Target, lactoylglutathione lyase from Pyramidobacter: MIKNIEKVSFFLLFHEGGWLLMYSMAHVGIRVQDLHRSLRFYVDALGGTKDKEFKMPSGSHLVFVRFADFSVELICKPGDERVPGRNHLAISVPSMEDALRRLSGCGFAAGPVGPMGDHARNCFLSGPDGEIIELCEGSL

Starting antibody Fv, with heavy (HC) and light (LC) chains each numbered sequentially: VH: EVTLKESGPALVKPTQTLTLTCTFSGFSPTAKYPEFGWIRQPPGKALEWLANIVGDEIISYNPSLKNRLTISKDTSKNQVVLTMTNMDPVDTATYYCARIYGQYFDVWGQGTMVTVSS VL: DIQMTQSPSSLSASVGDRVTITCLASEDILWFLAWYQQKPGKAPKLLIYAADDQQSGVPSRFSGSGSGTDYTLTISSLQPEDFATYYCQQYFAYPLTFGGGTKVEIK

In silico complex, binder last:
């Protein structure tokens, strides 16, 4: 197997150029009605670690709970009348342009792309069964 | 403070090509994605989206007009340019440039009225 | 294409009235909805994004609500400067589409 290390490395770079630029999971966004109750579940019961926390001008309170290689984003807005549990999966992409080309080439359409702060941009799309997907490029 | 200003001809004859320029300023020096859209509004009527440009290569057009529209961005001149071919009197409208934030338009230019008449 | 049906097309109201404007999407737009205010001869101004998030600097009397296909803009106590035309706009999918507008006139 040692004699194939360079050949395997070349093969991975050549056949899987996208591996060096692979998509990765960013987070799952979960809308919740009671942030304290949800933190007891995701931190105390499931063993996540409370991480970043943001309080938006709109009144939304965002708390990230970190697990080994992904996060859960808990989204709580007081008085929110939206149906709880409309969740989304966020996927980090190395290139938004390449991601959109690949989606189009496979016959799928993405929603509008726009800035997410100064150094990131995102878009949303519906999966084939109505699941909510976010594509993120860059870092917050 | 982000500002946008549209410029171009006030009068265009039928079949001519319209070129509109949006001059922008006030973006943070660290902003990576100055992104823009064009929207028009015929007199007394509703708003109609025309095109978005995100980054240098992510461009989307209103499909009802896509064969007539071209959008480009020149960040060295702080400009976004929209061209629309084969103008017709029904294209008489106020044309707005707007900044995209998230996926919506949070800052608008004052608009420029374009009349298409012989 | 996602069609946005706005109602009423116009209404007359007095200062101090509570005003409600509705916007109906032809399919689920998952809260990706904005509300704009436009005064005669002026550009539109963003009021609400994400269905119920108020843009910075917008008076607290403006609020948004709704989910799925049904969305509402409420002005809790109409002021003289609020007589304008209001537009909803979905930004879930291309092409971006606006409602037909609701003109709020002085009674």
């Amino acid at each position: 197997m040692i004699k194939n290390i360079e050949k395997v490395s070349f093969f991975l770079l050549f056949h899987e150029g996208g591996w060096l630029l692979m998509y990765s999971m960013a987070h799952v966004g979960i809308r919740v009605q009671d942030l304290h109750r949800s933190l007891r579940f995701y931190v105390d019961a499931l063993g996540g670690t409370k991480d970043k926390e943001f309080k938006m001008p709109s009144g939304s309170h965002l708390v990230f709970v970190r697990f080994a290689d992904f996060s859960v984003e808990l989204i709580c807005k007081p008085g929110d009348e939206r149906v709880p549990g409309r969740n989304h999966l966020a996927i980090s992409v190395p290139s938004m342009e390449d991601a959109l080309r690949r989606l189009s080439g496979c016959g799928f359409a993405a929603g509008p792309v726009g800035p997410m702060g100064d150094h990131a941009r995102n878009c949303f799309l519906s999966g084939p069964d109505g699941e909510i997907i976010e594509l993120c490029e860059g870092s917050l | 403070e982000v500002t946008l200003k549209e410029s171009g001809p006030a009068l265009v004859k039928p079949t001519q090509t319209l070129t509109l320029t949006c001059t922008f300023s006030g973006f943070s020096p660290t902003a990576k994605y100055p992104e823009f859209g064009w929207i028009r509004q015929p007199p007394g009527k509703a708003l109609e989206w025309l095109a978005n440009i995100v980054g240098d290569e992510i461009i989307s057009y209103n499909p009802s007009l896509k064969n007539r529209l071209t959008i480009s961005k020149d960040t060295s001149k702080n400009q976004v340019v929209l061209t629309m071919t084969n103008m017709d009197p029904v294209d008489t409208a106020t044309y707005y440039c707007a900044r995209i934030y998230g996926q919506y338009f949070d800052v608008w230019g004052q608009g420029t009225m374009v009349t298409v008449s012989s | 294409d996602i069609q946005m049906t706005q109602s009423p097309s116009s209404l007359s109201a007095s200062v101090g009235d509570r005003v409600t404007i509705t916007c109906l999407a032809s399919e689920d737009i998952l809260w990706f909805l904005a509300w704009y205010q436009q005064k005669p001869g002026k550009a539109p101004k963003l009021l609400i994004y994400a269905a119920d998030d108020q843009q910075s600097g917008v008076p607290s009397r403006f609020s948004g609500s709704g989910s799925g296909t049904d969305y509402t803009l409420t002005i809790s106590s109409l002021q003289p400067e609020d007589f304008a035309t209001y537009y909803c706009q979905q930004y879930f999918a291309y092409p971006l589409t606006f409602g037909g507008g609701t003109k709020v006139e002085i009674k």

All structures and effects described here are computational predictions, and none has been checked by experiment.

## Step 1: HC 57

What does E to D at HC position 57 do to the starting design?

Result: Predicted binding is essentially unchanged, and the starting design remains the current lead. In CDR-H2, glutamate rests against target E97. The shorter aspartate forms a salt bridge with target R121 but puts its negative charge near E97, so attraction and repulsion may cancel. Elsewhere, HC I58 gains contact with target R121, while HC G102 loses its backbone hydrogen bond to target P115.

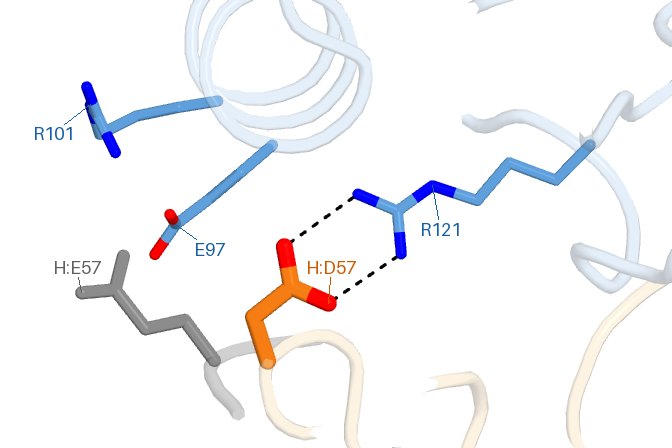
E to D at HC 57 beside target E97, R101 and R121, with the old side chain gray, the new one orange and target residues blue. Only one of the repeated predictions is pictured each time, with dashes for its possible hydrogen bonds; the text goes by what most predictions agree on, which may be fewer bonds.

## Step 2: HC 54 and LC 92

How does the complex respond to V to I at HC position 54 with F to Y at LC position 92?

Result: Its predicted stability stays about the same, and neither substitution is kept. Isoleucine meets target V113 just as valine does. In CDR-L3, phenylalanine only grazes target G111, P112 and S126, whereas tyrosine hydrogen bonds to S126. That bond may do little more than replace bonds to water.

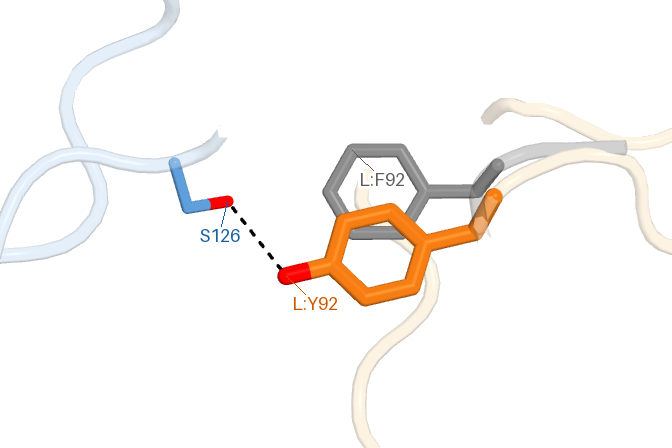
F to Y at LC 92, with target S126.

## Step 3: HC 58

What follows from I to K at HC position 58?

Result: The substitution is predicted to destabilize the complex greatly and is dropped. This CDR-H2 isoleucine lies against target M96, E97, L100 and V113, a mostly nonpolar patch. The lysine variant cannot be placed reliably, so its contacts are unknown, but the cost of burying a charge there is a likely cause.

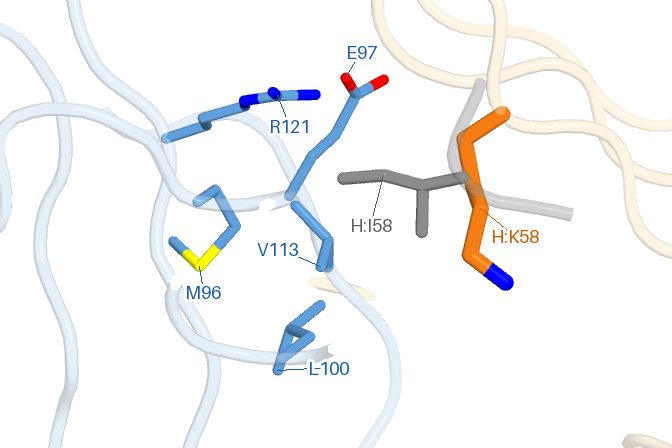
I to K at HC 58, with target M96, E97, L100, V113 and R121.

## Step 4: HC 55

How does G to Q at HC position 55 fare?

Result: Predicted binding is reduced, so glycine stays. It sits in CDR-H2, just within reach of target R121. No dependable arrangement emerges with glutamine. The loop may lack room for a side chain, or need a backbone shape that glycine adopts more easily.

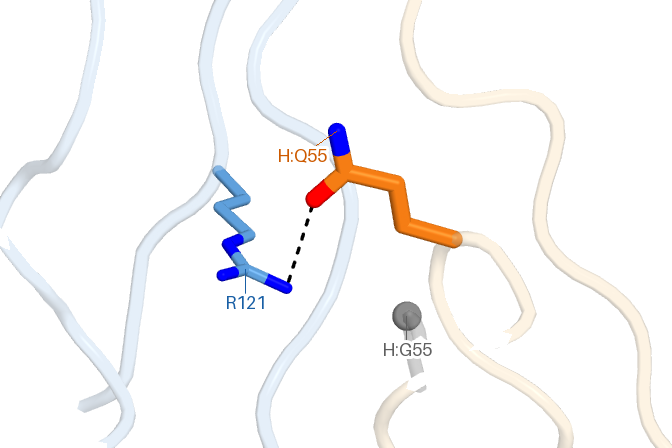
G to Q at HC 55, with target R121.

## Step 5: HC 100 and HC 103

What happens with I to N at HC position 100 and Q to T at HC position 103?

Result: Predicted binding is sharply reduced, and the current lead stands. In CDR-H3, HC I100 skims target V113, G114 and P115, while HC Q103 lies against target P112 and hydrogen bonds to target N122, including its backbone. The variant's placement is uncertain. Threonine may be too short for those bonds, and asparagine too polar for its surroundings, but their effects cannot be separated.

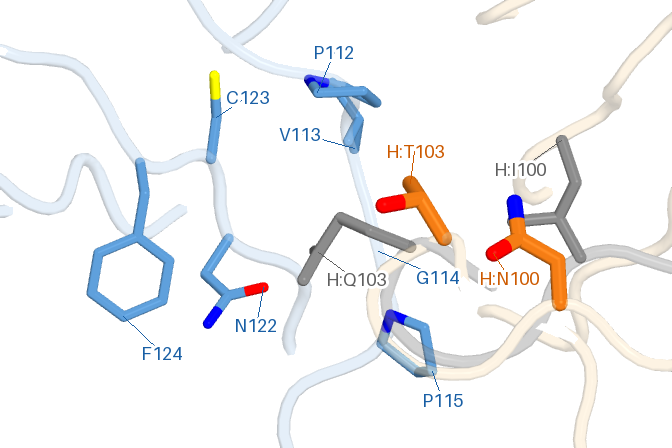
Q to T at HC 103 and I to N at HC 100, with target P112 to P115 and N122 to F124.

## Step 6: LC 30

What is the effect of L to Y at LC position 30?

Result: Tyrosine is predicted to stabilize the complex, and this variant becomes the current lead. The CDR-L1 leucine contacts target I132. Tyrosine keeps that contact and extends to target S126, while LC F92 now meets target L125. The broad ring probably covers this surface more fully.

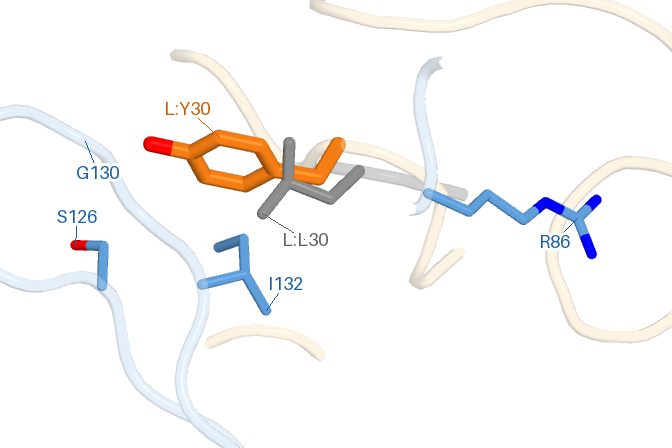
L to Y at LC 30, with target R86, S126, G130 and I132.

## Step 7: HC 32 and LC 94

What comes of pairing K to V at HC position 32 with Y to W at LC position 94?

Result: The pair is predicted to destabilize the complex and is set aside. In CDR-H1, valine retains the backbone hydrogen bond to target D118 and adds contact with target H119. Tryptophan, like tyrosine, sits on target P112. HC T30 and HC Y33 gain hydrogen bonds, while HC Q103 loses contact with target F124. These mixed changes do not clearly explain the decline.

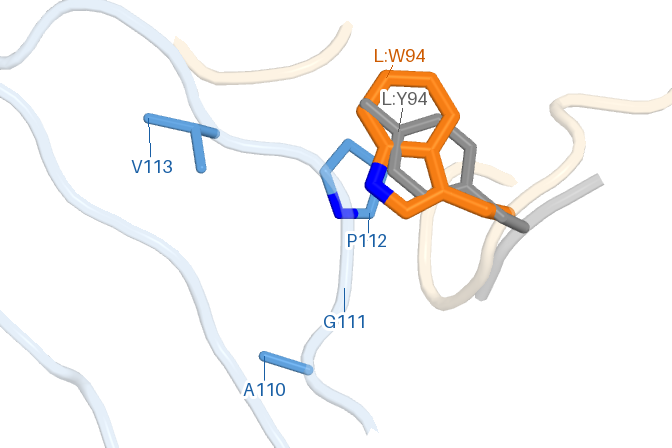
Y to W at LC 94, with target A110 to V113.

## Step 8: LC 91 and LC 94

How do Y to A at LC position 91 and Y to L at LC position 94 affect the design?

Result: Predicted binding is improved, and both substitutions enter the current lead. Either residue at LC 91 only brushes target P112, and leucine takes over tyrosine's packing against that proline. HC G102 loses its backbone bond to target P115, so the contacts do not account for the gain. Less bulk in CDR-L3 may ease the fit, though neither substitution can be credited alone.

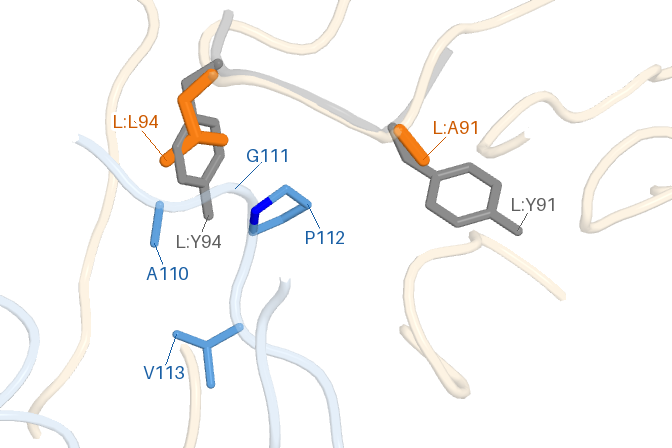
Y to L at LC 94 and Y to A at LC 91, with target A110 to V113.

## Step 9: LC 32 and LC 52

What do F to S at LC position 32 and D to S at LC position 52 do together?

Result: They are predicted to destabilize the complex severely, and neither is retained. LC 32 gives up its packing against target F124 and finds no lasting partner. In CDR-L2, LC 52 trades a salt bridge with target R86 for hydrogen bonds to target K77 and R82. These and other new LC contacts apparently cannot replace the aromatic contact and the charge pair.

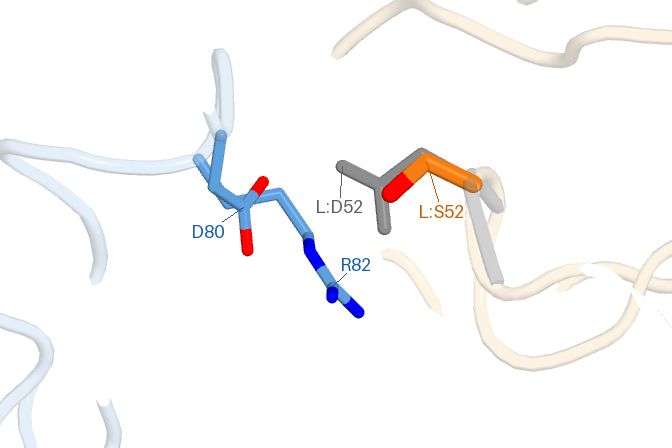
D to S at LC 52, with target D80 and R82 and the old binder overlaid on the new pose.

## Step 10: HC 54 and LC 91

Where does V to F at HC position 54, combined with A to Y at LC position 91, leave the design?

Result: Predicted binding is greatly reduced, so the current lead is kept. Phenylalanine maintains valine's contact with target V113 and adds target G114, and the restored tyrosine, like alanine, scarcely reaches target P112. Elsewhere, LC W31 loses contact with target I132. Extra bulk at either site may shift how the antibody sits.

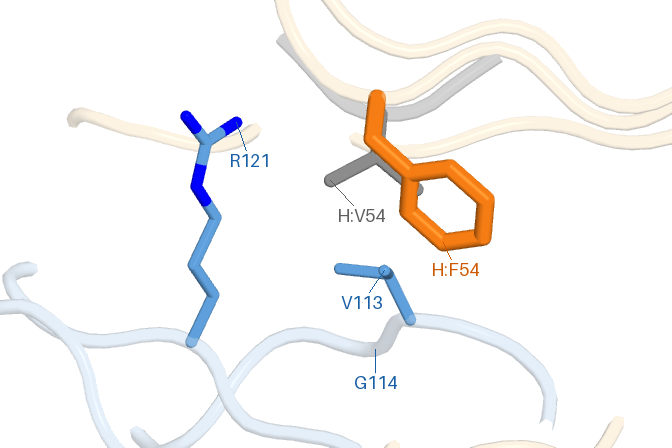
V to F at HC 54, with target V113, G114 and R121 and the old binder overlaid on the new pose.

## Step 11: HC 31 and LC 31

What is the outcome of A to T at HC position 31 plus W to F at LC position 31?

Result: Predicted binding is reduced, and the pair is discarded. HC 31 has only marginal contact with target D118 either way. The LC tryptophan spans target G85, R86 and I132, whereas phenylalanine keeps only R86, which makes the smaller ring the likelier cause.

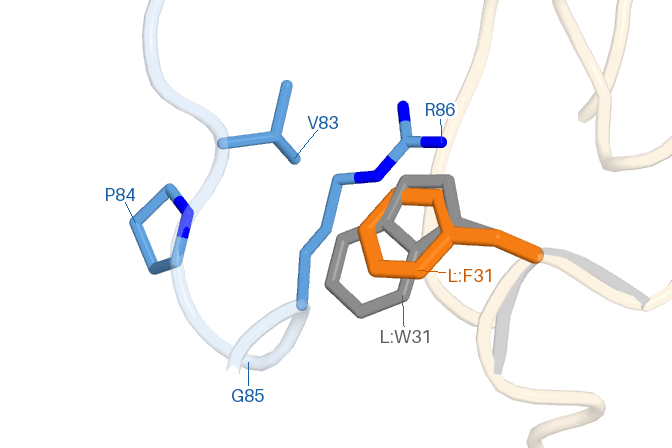
W to F at LC 31, with target V83 to R86 and the old binder overlaid on the new pose.

## Step 12: HC 57 and LC 94

How does the design fare with E to P at HC position 57 and L to I at LC position 94?

Result: Predicted binding is about unchanged, leaving the current lead in place. Glutamate in this lead forms a salt bridge with target R121 while lying near the like charge of target E97. Proline removes both interactions, perhaps an even trade. Isoleucine keeps leucine's contact with target P112 and adds target G111. New hydrogen bonds from HC V54 and LC D53 bring no evident net gain.

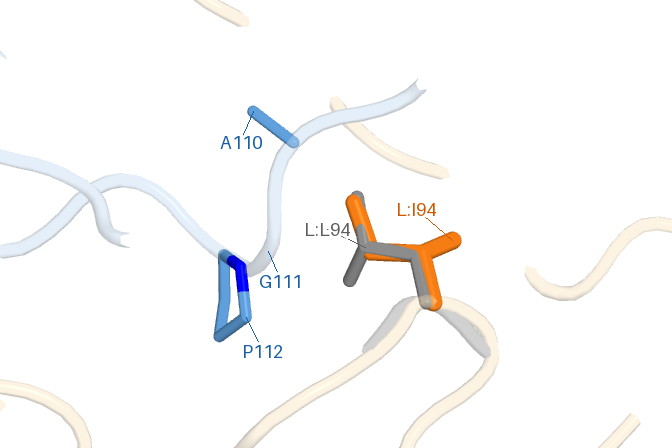
L to I at LC 94, with target A110, G111 and P112 and the old binder overlaid on the new pose.

## Step 13: HC 58 and LC 91

What happens when I to E at HC position 58 accompanies A to V at LC position 91?

Result: The combination is predicted to destabilize the complex and is not carried forward. Isoleucine fits against target M96, L100, V113 and R121, but glutamate only skirts this patch, and neighboring HC E57 loses its salt bridge to R121. LC 91 stays at the fringe of target P112. Lost nonpolar packing at HC 58 is the more plausible cause, in keeping with step 3.

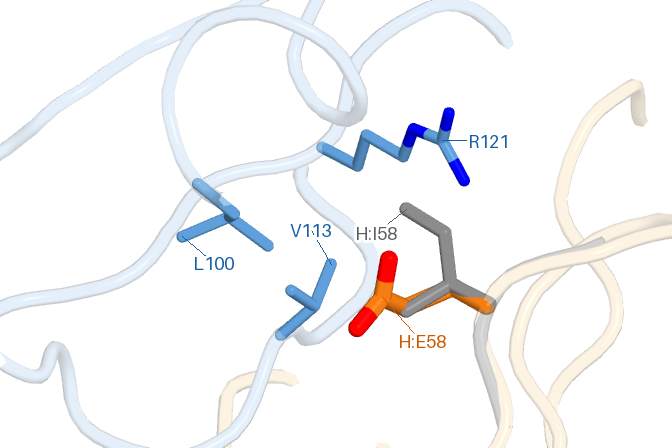
I to E at HC 58, with target L100, V113 and R121 and the old binder overlaid on the new pose.

## Step 14: LC 31

How does the complex respond to W to K at LC position 31?

Result: Predicted binding is much reduced, so tryptophan remains. Its ring system covers target G85, R86 and I132, while the lysine variant yields no trustworthy structure. Lysine lacks that flat surface and may also be repelled by R86.

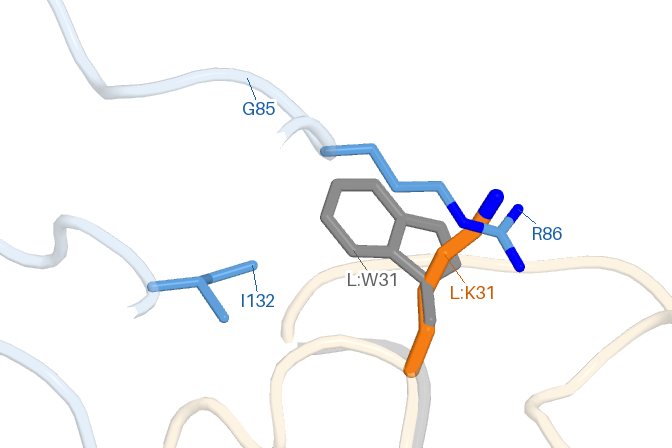
W to K at LC 31, with target G85, R86 and I132 and the variant overlaid on the earlier design's pose.

## Step 15: LC 30

What follows from Y to I at LC position 30?

Result: Isoleucine is predicted to destabilize the complex and is not adopted. It holds on to target I132 and reaches target R86, but gives up tyrosine's contacts with target S126 and G130. R86 also loses its salt bridge with LC D52 and its hydrogen bond with LC A50. As in step 6, a ring seems to suit this surface better than a branched chain.

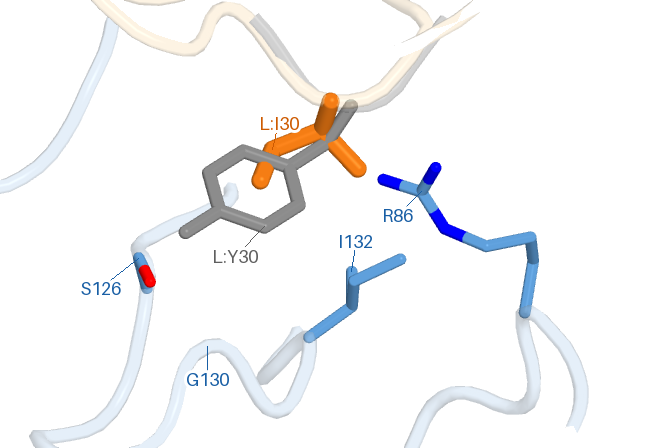
Y to I at LC 30, with target R86, S126, G130 and I132.

## Step 16: HC 35 and HC 57

What is the effect of E to G at HC position 35 with E to N at HC position 57?

Result: Together they are predicted to stabilize the complex, and both join the current lead. Glycine gives up most of glutamate's contact with target P115, while HC V54 now reaches target G114 and P115 and makes a backbone hydrogen bond to target R121. Asparagine loses the salt bridge but hydrogen bonds to both target E97 and R121, as a neutral amide can both donate and accept. Relieving repulsion at E97 may help, as may removing a charge beside P115, but neither substitution is tested alone.

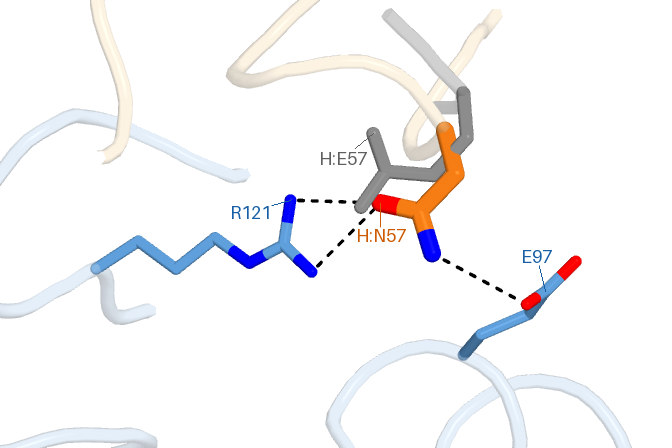
E to N at HC 57, with target E97 and R121.

## What this target wants

The best design overall comes from step 16, with predicted binding greatly improved over the start. It carries the new residues HC G35, HC N57, LC Y30, LC A91 and LC L94.

Final sequence: VH: EVTLKESGPALVKPTQTLTLTCTFSGFSPTAKYPGFGWIRQPPGKALEWLANIVGDNIISYNPSLKNRLTISKDTSKNQVVLTMTNMDPVDTATYYCARIYGQYFDVWGQGTMVTVSS VL: DIQMTQSPSSLSASVGDRVTITCLASEDIYWFLAWYQQKPGKAPKLLIYAADDQQSGVPSRFSGSGSGTDYTLTISSLQPEDFATYYCQQAFALPLTFGGGTKVEIK

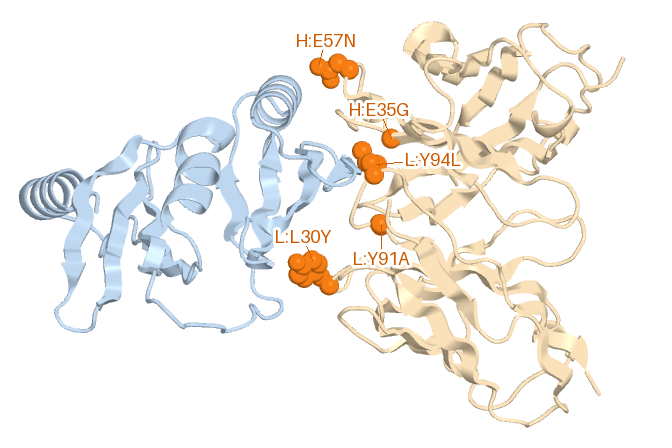
The whole final complex, with the target pale blue, the binder pale orange and side chains that differ from the start as orange spheres.

In CDR-L1, the predictions favor aromatic side chains: LC Y30 on target S126 and I132, LC W31 on target R86 and I132, and probably LC F32 on target F124. LC F32 is tested only alongside LC D52, so both are worth keeping. Near target P112, they favor a small LC 91 paired with an aliphatic LC 94.

In CDR-H2, they favor nonpolar HC I58 on target M96, L100 and V113, glycine at HC 55, and a compact branched residue at HC 54. A neutral amide at HC 57, between target E97 and R121, is favored together with HC G35. The modelled interface also features hydrogen bonds from CDR-H1 to target D118, HC G102 to target P115 and HC Q103 to target N122, with HC Y33 lying along target H119 to R121.

The predictions argue against charge at HC 58 and against replacing the CDR-L1 rings. On the less direct evidence of paired substitutions, they also disfavor large rings at HC 54 and LC 91, and short polar replacements for HC I100 and HC Q103. An added hydrogen bond does not by itself ensure better predicted binding.